The target is a TonB C-terminal domain-containing protein from an Acidobacteriota bacterium.

Target sequence: MSNKCAAWVGVTMIAVGLLANTPSEARAKRPRVNCREEIWPKDPKIHELVREDMRDGKPRSGLKPPAKTTHVLPEYPKEAVKQGLVGRLVVMGRIDSRTGQPTDLTVDGGPEMLAAAALKAARKWRYRPLEIDGVKYDLELHAEITFTLE

Starting minibinder sequence: SRSERFINFTVRIIREVLRRTAGRRNVEEELRQEIIRQFRREGLEARVRIRRFRVDDPDELHLMLFVEVFENGRLVFVGPFFVRNQLPPRRQ

The two are predicted to dock like this:
């Protein structure tokens, strides 16, 4: 009896133990999504306008900052939760000054399932563009999206 | 371009600080100091001014950063950056 399953049980328990030691985020099973954005004008003329107005250290009074007017947080895919998939990824694109819509969207990083969820949400975002003295400017967008299980 | 490199560098710093300070509502000084420190390590002087915008959504932080970068006393980059940081929703 001592020559039997102790080694096999030990190997099984080790393998099960390794599976039980998956990242602690998976233990929580509480899906969370966070979004952080950085937006800036691409047109070099706007940088020169800001530089000129800021020569004396005072911001332009006619500058109206961009604002997000419609936000949709990415949905954490159920299969990703089941698999314990987490990740940090960056959605990149351009905000069209005429429509306020993000265009040319791409994603860097993260599992494909999470990237797809991020893009699906990002296509629904809407913005009021940067405006300076009545002129509206296209913007570059980076949206860092973090999918965690807690 | 050099301006594009300054932009990418600054955006990376902003992202790192906001990640490190997750959930805090008063991060302006940390943003300013880290941008200044990181540019100084590259032999450049950065001056940073930050303006917070009031928004109705209590779960959002909206900042405008005015970053000026000097090389040997000469202004070589100015860029506004608009930052939106979505905080976790509060339970009502």
């Amino acid at each position: 009896m001592s020559n039997k399953c102790a080694a096999w049980v030990g190997v099984t328990m080790i393998a099960v133990g390794l599976l039980a030691n998956t990242p602690s985020e998976a233990r929580a099973k509480r899906p969370r999504v966070n979004c952080r954005e950085e937006i800036w004008p691409k047109d070099p003329k706007i940088h020169e306008l800001v530089r000129e107005d800021m020569r004396d250290g005072k911001p332009r009074s006619g500058l109206k900052p961009p604002a997000k007017t419609t936000h949709v947080l990415p949905e954490y895919p159920k299969e990703a939760v089941k698999q314990g998939l987490v990740g940090r990824l960056v959605v990149m694109g351009r905000i069209d000054s005429r429509t306020g819509q993000p265009t040319d969207l791409t994603v860097d990083g993260g599992p494909e399932m999470l990237a797809a969820a991020a893009l699906k949400a990002a296509r629904k975002w809407r913005y009021r563009p940067l405006e300076i003295d009545g002129v509206k400017y296209d913007l570059e967008l980076h949206a860092e999206i973090t999918f965690t299980l807690e | 371009s050099r301006s594009e490199r300054f932009i990418n560098f600054t955006v990376r710093i902003i992202r790192e600080v906001l990640r490190r300070t997750a959930g805090r509502r008063n991060v302006e000084e940390e943003l300013r100091q880290e941008i200044i420190r990181q540019f100084r390590r590259e032999g450049l002087e950065a001056r940073v001014r930050i303006r917070r915008f009031r928004v109705d959504d209590p779960d959002e932080l909206h900042l405008m950063l005015f970053v000026e970068v000097f090389e040997n006393g000469r202004l070589v980059f100015v860029g506004p950056f608009f930052v939106r940081n979505q905080l976790p929703p509060r339970r009502q």

All structures and binding effects described here are computed predictions, not measurements.

The first round makes two replacements, V11M and R19Q. In the binder's first helix, Val11 rests against target Glu38 and Trp40, while Arg19 forms a salt bridge with target Glu144 and lies against the like-charged Arg88. Is this variant worth pursuing for binding?

Result: No, it is predicted to bind far worse, so the starting design remains the parent sequence. Met11 keeps the same neighbours, but Gln19 gives up the salt bridge, and binder Arg84 loses its bridge to target Glu37. Either replacement could be responsible.

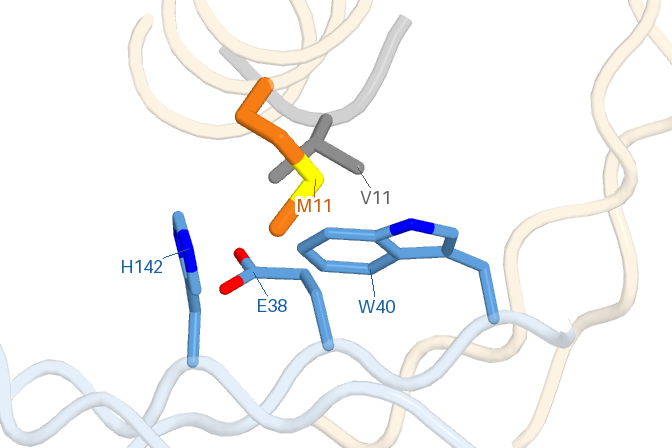
V11M beside target Glu38, Trp40 and His142, with the old side chain gray, the new one orange and target residues blue. Throughout, dashed lines are the polar contacts of just the one model drawn; only those that persist from model to model count as bonds in the text.

Round 2 pairs V11I, again facing target Glu38 and Trp40, with H62L in the second strand, where the histidine has no lasting target contact. Good idea or bad idea for binding?

Result: Good idea; predicted affinity rises, and this becomes the parent sequence. Ile11 keeps valine's partners, Leu62 meets target Pro65, and binder Phe53 reaches target Leu63. Added nonpolar packing probably helps, though the credit cannot be divided.

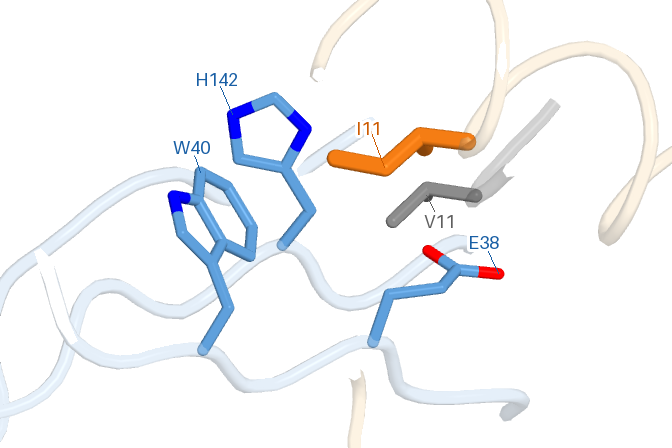
V11I with target Glu38, Trp40 and His142.

In the binder's third strand, Asn85 lies against target Arg36 and hydrogen-bonds to it. Is N85I expected to enhance or reduce affinity?

Result: It is expected to do neither, and the parent sequence stays. Ile85 only grazes target Cys35 and Arg36, which suggests the hydrogen bond contributes little.

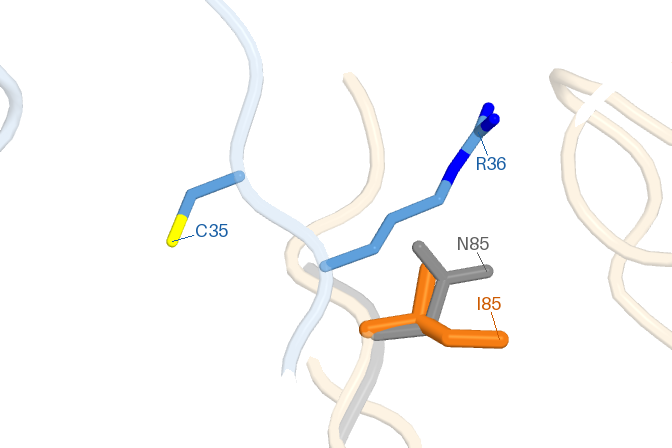
N85I with target Cys35 and Arg36.

Round 4 tries F53M in the first strand, where the binder's phenylalanine covers target Leu63 and Pro65. Will the variant keep, gain or lose binding?

Result: It is predicted to lose binding and is dropped. Met53 retains Pro65 but not Leu63. A flexible chain may sit less well here than a ring, though the contacts alone do not settle the cause.

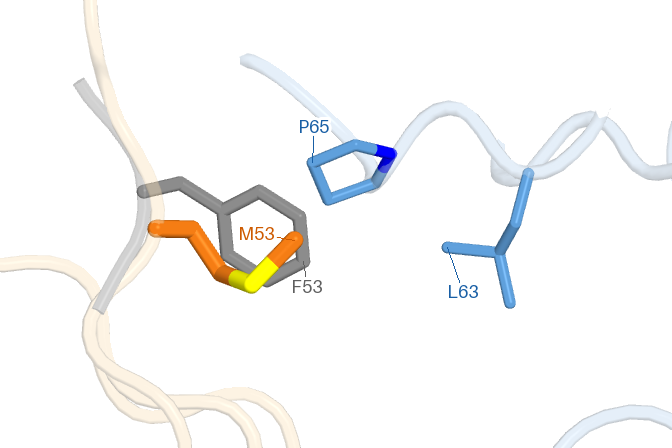
F53M with target Leu63 and Pro65.

On the same strand, binder Arg49 leans on target Met54 and hydrogen-bonds to its backbone. Would R49S bind better or worse than the parent sequence?

Result: About the same in the prediction, so it is not adopted. Ser49 still touches Met54 without the hydrogen bond, so the long, charged side chain seems dispensable.

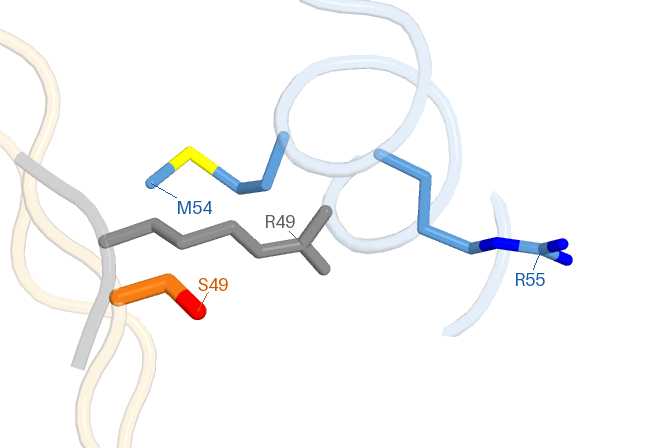
R49S with target Met54 and Arg55.

Round 6 combines R15Y and R84K. The binder's helical Arg15 bridges to target Glu38, hydrogen-bonds to His142 and touches Val90 and Glu144. Its strand residue Arg84 holds target Glu37 through both backbone and salt bridge, near Lys68. Does the variant gain or lose affinity?

Result: It loses a great deal of predicted affinity and is discarded. Tyr15 lies against Arg36 and bonds to the Glu144 backbone, while Lys84 keeps its backbone pairing. Both salt bridges and the His142 bond disappear, a plausible cost that cannot be assigned to one replacement.

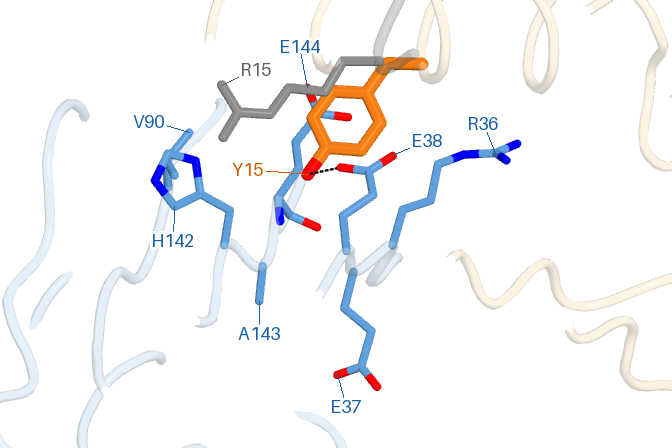
R15Y among target Arg36, Glu38, Val90, His142 and Glu144.

Binder Leu75, in the third strand, only brushes target Arg51. Is L75E worth pursuing?

Result: Yes, it is predicted to bind better and becomes the parent sequence. Glu75 forms a salt bridge with that arginine. The gain likely comes from giving a positive side chain a negative partner where leucine offered little.

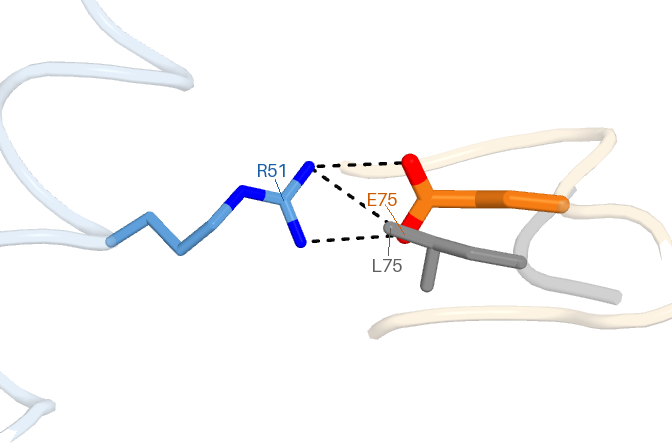
L75E with target Arg51.

Round 8 makes G79N and N85I, both in the third strand. Binder Gly79 scarcely meets target His47, and Asn85 rests on target Arg36. Is this a good or bad idea for binding?

Result: A good one, with higher computed affinity, and both replacements enter the parent sequence. Asn79 hydrogen-bonds to His47 and the backbone of target Pro41, binder Pro80 gains target Ile46, and Ile85 stays on Arg36. Because N85I alone made little difference earlier, the polar contacts of Asn79 are the likelier cause.

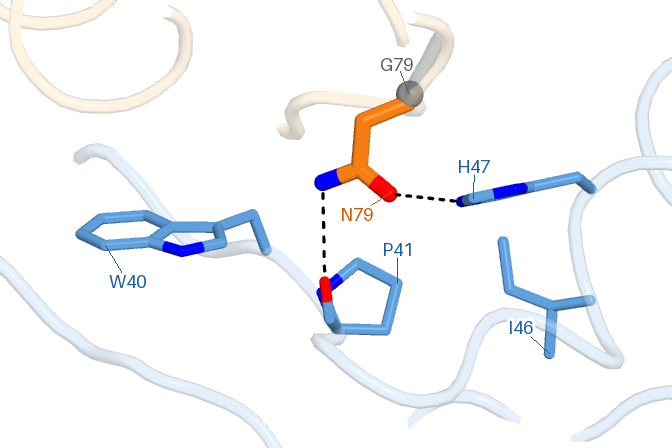
G79N with target Trp40, Pro41, Ile46 and His47.

Next come R49F and F53V, where binder Arg49 contacts target Met54 and binder Phe53 spans target Leu63 and Pro65. Should the pair enhance or reduce affinity?

Result: Neither is expected, and the parent sequence stands. Phe49 lies against target Met54 and Arg55, while Val53 keeps only Pro65. Gains and losses may offset each other.

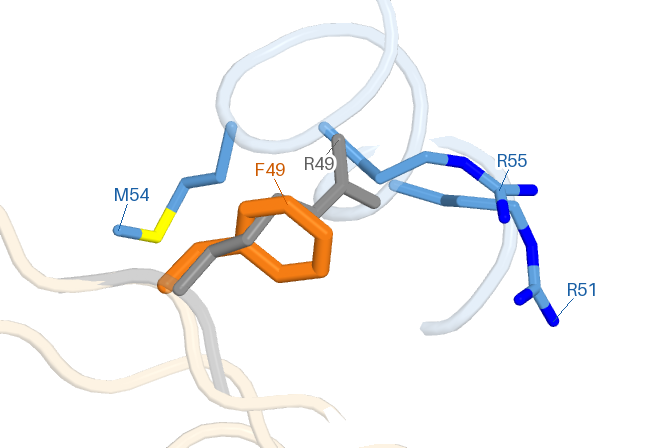
R49F with target Arg51, Met54 and Arg55.

Round 10 tests R19W, replacing the binder arginine that bridges to target Glu144 and crowds target Arg88. Is binding likely to be kept, gained or lost?

Result: Kept, according to the prediction, and the replacement is left out. Trp19 settles against target Arg88 and Thr146. New packing and relief from repulsion may compensate for the missing salt bridge.

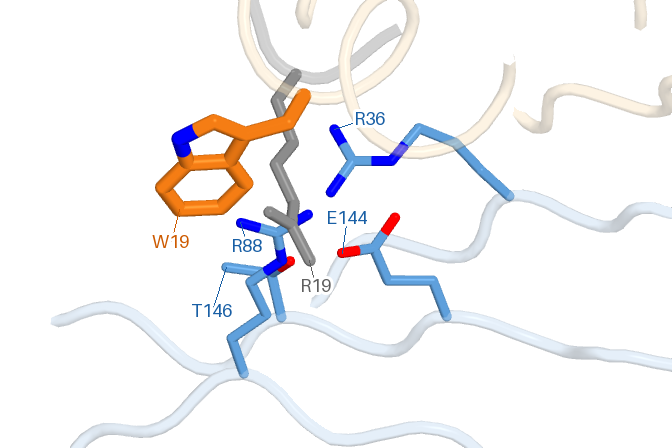
R19W with target Arg36, Arg88, Glu144 and Thr146.

R19E reverses the charge between target Arg88 and Glu144. It comes with R91F, in a binder loop that has no persistent target contact. Would this bind better or worse than the parent sequence?

Result: Neither; modelled binding is about the same, and the pair is set aside. Glu19 bridges to Arg88, binder Arg15 now bridges to Glu144, and Phe91 finds no steady partner. This mixed-charge patch apparently accepts either sign.

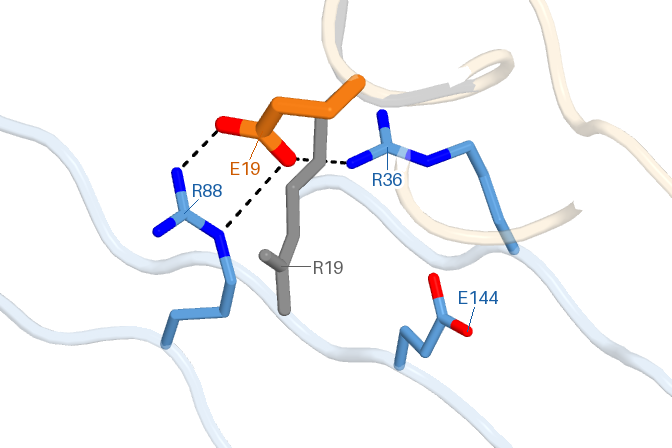
R19E with target Arg36, Arg88 and Glu144.

Round 12 introduces I14R and Q86L. The binder's helical Ile14 touches target Glu38, while Gln86 pairs its backbone with target Cys35 and contacts His71. Does affinity rise or fall?

Result: Predicted affinity falls sharply, so the parent sequence is retained. Arg14 gains a salt bridge to Glu38, but Leu86 loses its hold on the target, and binder Leu18 leaves target Arg36. Loosening at the strand's end may outweigh the new bridge, although neither replacement is tested alone.

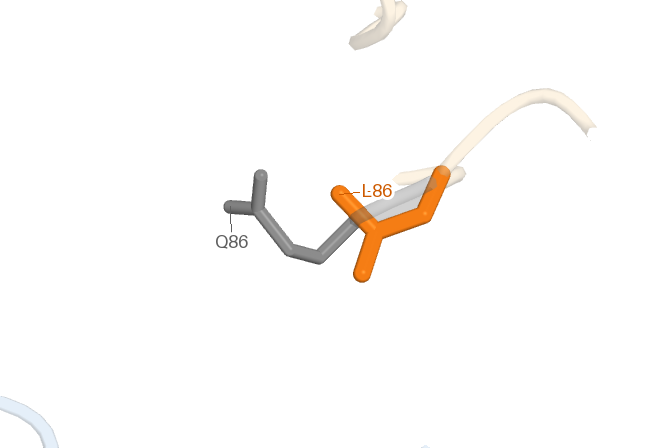
Q86L, with the old binder laid onto the new pose and no target residue close enough to draw.

F53Y adds a hydroxyl to the binder ring facing target Leu63 and Pro65. Is it worth pursuing?

Result: Not for binding, which is predicted to stay about level, so Phe53 remains. Tyr53 keeps only Pro65, just as methionine did. Losing Leu63 therefore seems insufficient to explain methionine's setback.

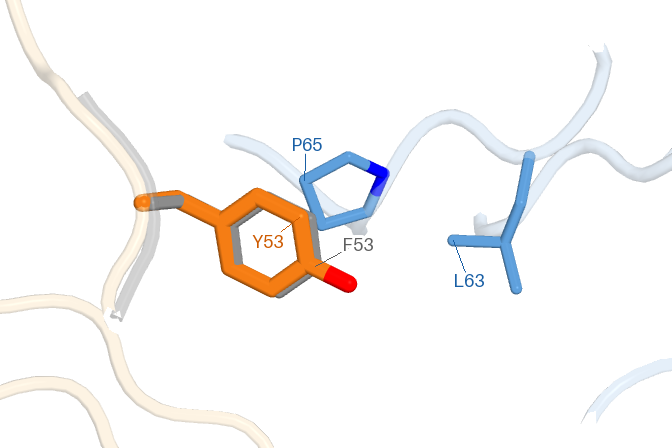
F53Y with target Leu63 and Pro65.

Round 14 makes P80W and F82V in the third strand. Binder Pro80 nestles against target Pro41, Ile46 and Val50. Binder Phe82 pairs its backbone with target Ile39 and packs among Ile39, Pro65, Pro66 and Leu130. Good idea or bad?

Result: Bad; computed binding drops steeply, and the variant is rejected. Trp80 extends to Pro66 and Leu130, while Val82 keeps the backbone pairing but packs only against Pro66. Tryptophan may be crowding the site, valine underfilling it, or both.

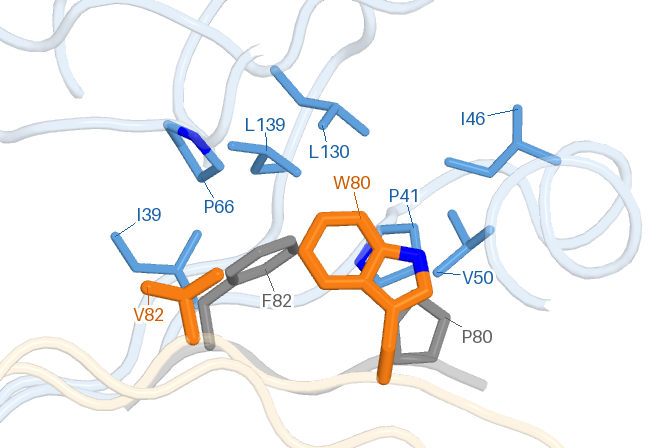
P80W and F82V among target Ile39, Pro41, Ile46, Val50, Pro66 and Leu130.

Now consider R19K with R51E. Binder Arg19 bridges to target Glu144 beside Arg88, and binder Arg51, in the first strand, bridges to target Asp53 and touches Met54 and Pro59. Is the pair affinity-enhancing or affinity-reducing?

Result: It is expected to reduce affinity and is not kept. Lys19 remains near the like-charged Arg88 without a salt bridge, and Glu51 retains only Pro59. Binder Met64 also leaves target Val50 and Met54. Poorer charge matching at either site could contribute.

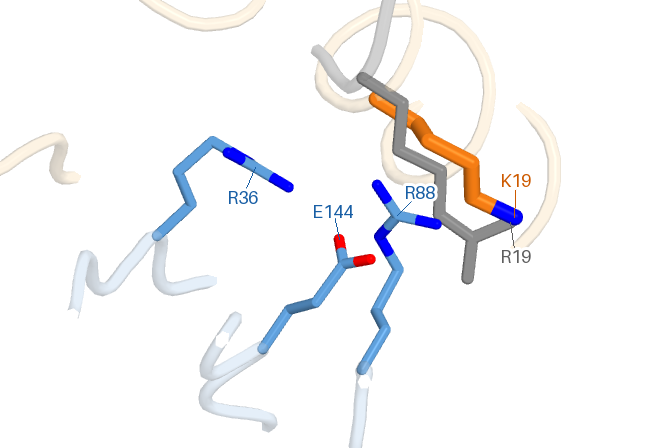
R19K with target Arg36, Arg88 and Glu144.

Round 16 joins I14Q and V78L. Binder Ile14 rests on target Glu38, while Val78, in the third strand, touches target His47 and bonds to it through its backbone. Will binding be kept, gained or lost?

Result: A loss is predicted, leaving the parent sequence unchanged. Gln14 hardly reaches Glu38. Leu78 adds target Val50 and Arg51, but binder Met64 and Phe66 lose contacts with that target helix. Leucine may displace its neighbours, or the loss of isoleucine may matter.

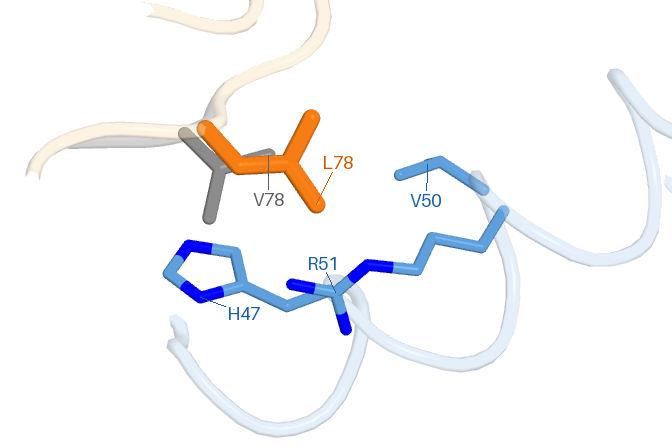
V78L with target His47, Val50 and Arg51.

The best design comes from round 8. It carries V11I, H62L, L75E, G79N and N85I, and is predicted to bind far better than the starting design, with a confidently modelled interface.

Final sequence: SRSERFINFTIRIIREVLRRTAGRRNVEEELRQEIIRQFRREGLEARVRIRRFRVDDPDELLLMLFVEVFENGREVFVNPFFVRIQLPPRRQ

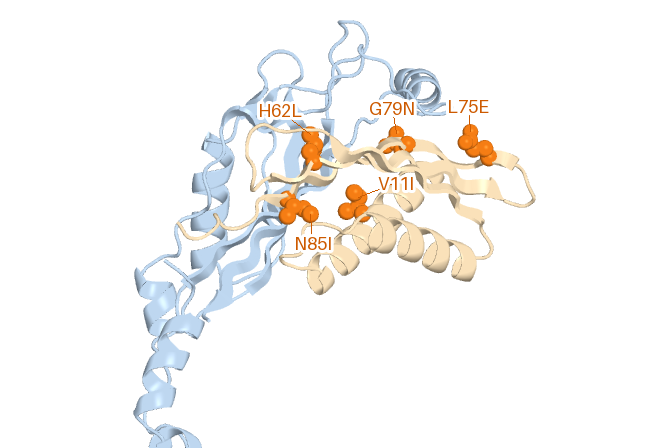
The final complex, with the target pale blue, the binder pale orange and side chains that differ from the start as orange spheres.

Against this target, the predictions favor a binder strand whose positions 82, 84 and 86 pair with target Ile39, Glu37 and Cys35. Nonpolar side chains surround it: binder Ile7, Ile11 and Phe81 on target Trp40, Pro80 and Phe82 in the hydrophobic patch, and Phe53 and Leu62 on target Pro65. The clearest additions are polar, with an acid at binder position 75 for target Arg51 and asparagine at 79 for target His47 and the Pro41 backbone.

Binder positions 19, 49 and 85 each tolerate quite different side chains. The predictions argue against methionine at 53. Less firmly, since these were changed only in pairs, they discourage polar residues at 14, resizing Pro80 and Phe82, and giving up the binder's Arg15, Arg51, Arg84 or Gln86. A new contact appears to be worth little if it comes at the expense of established ones.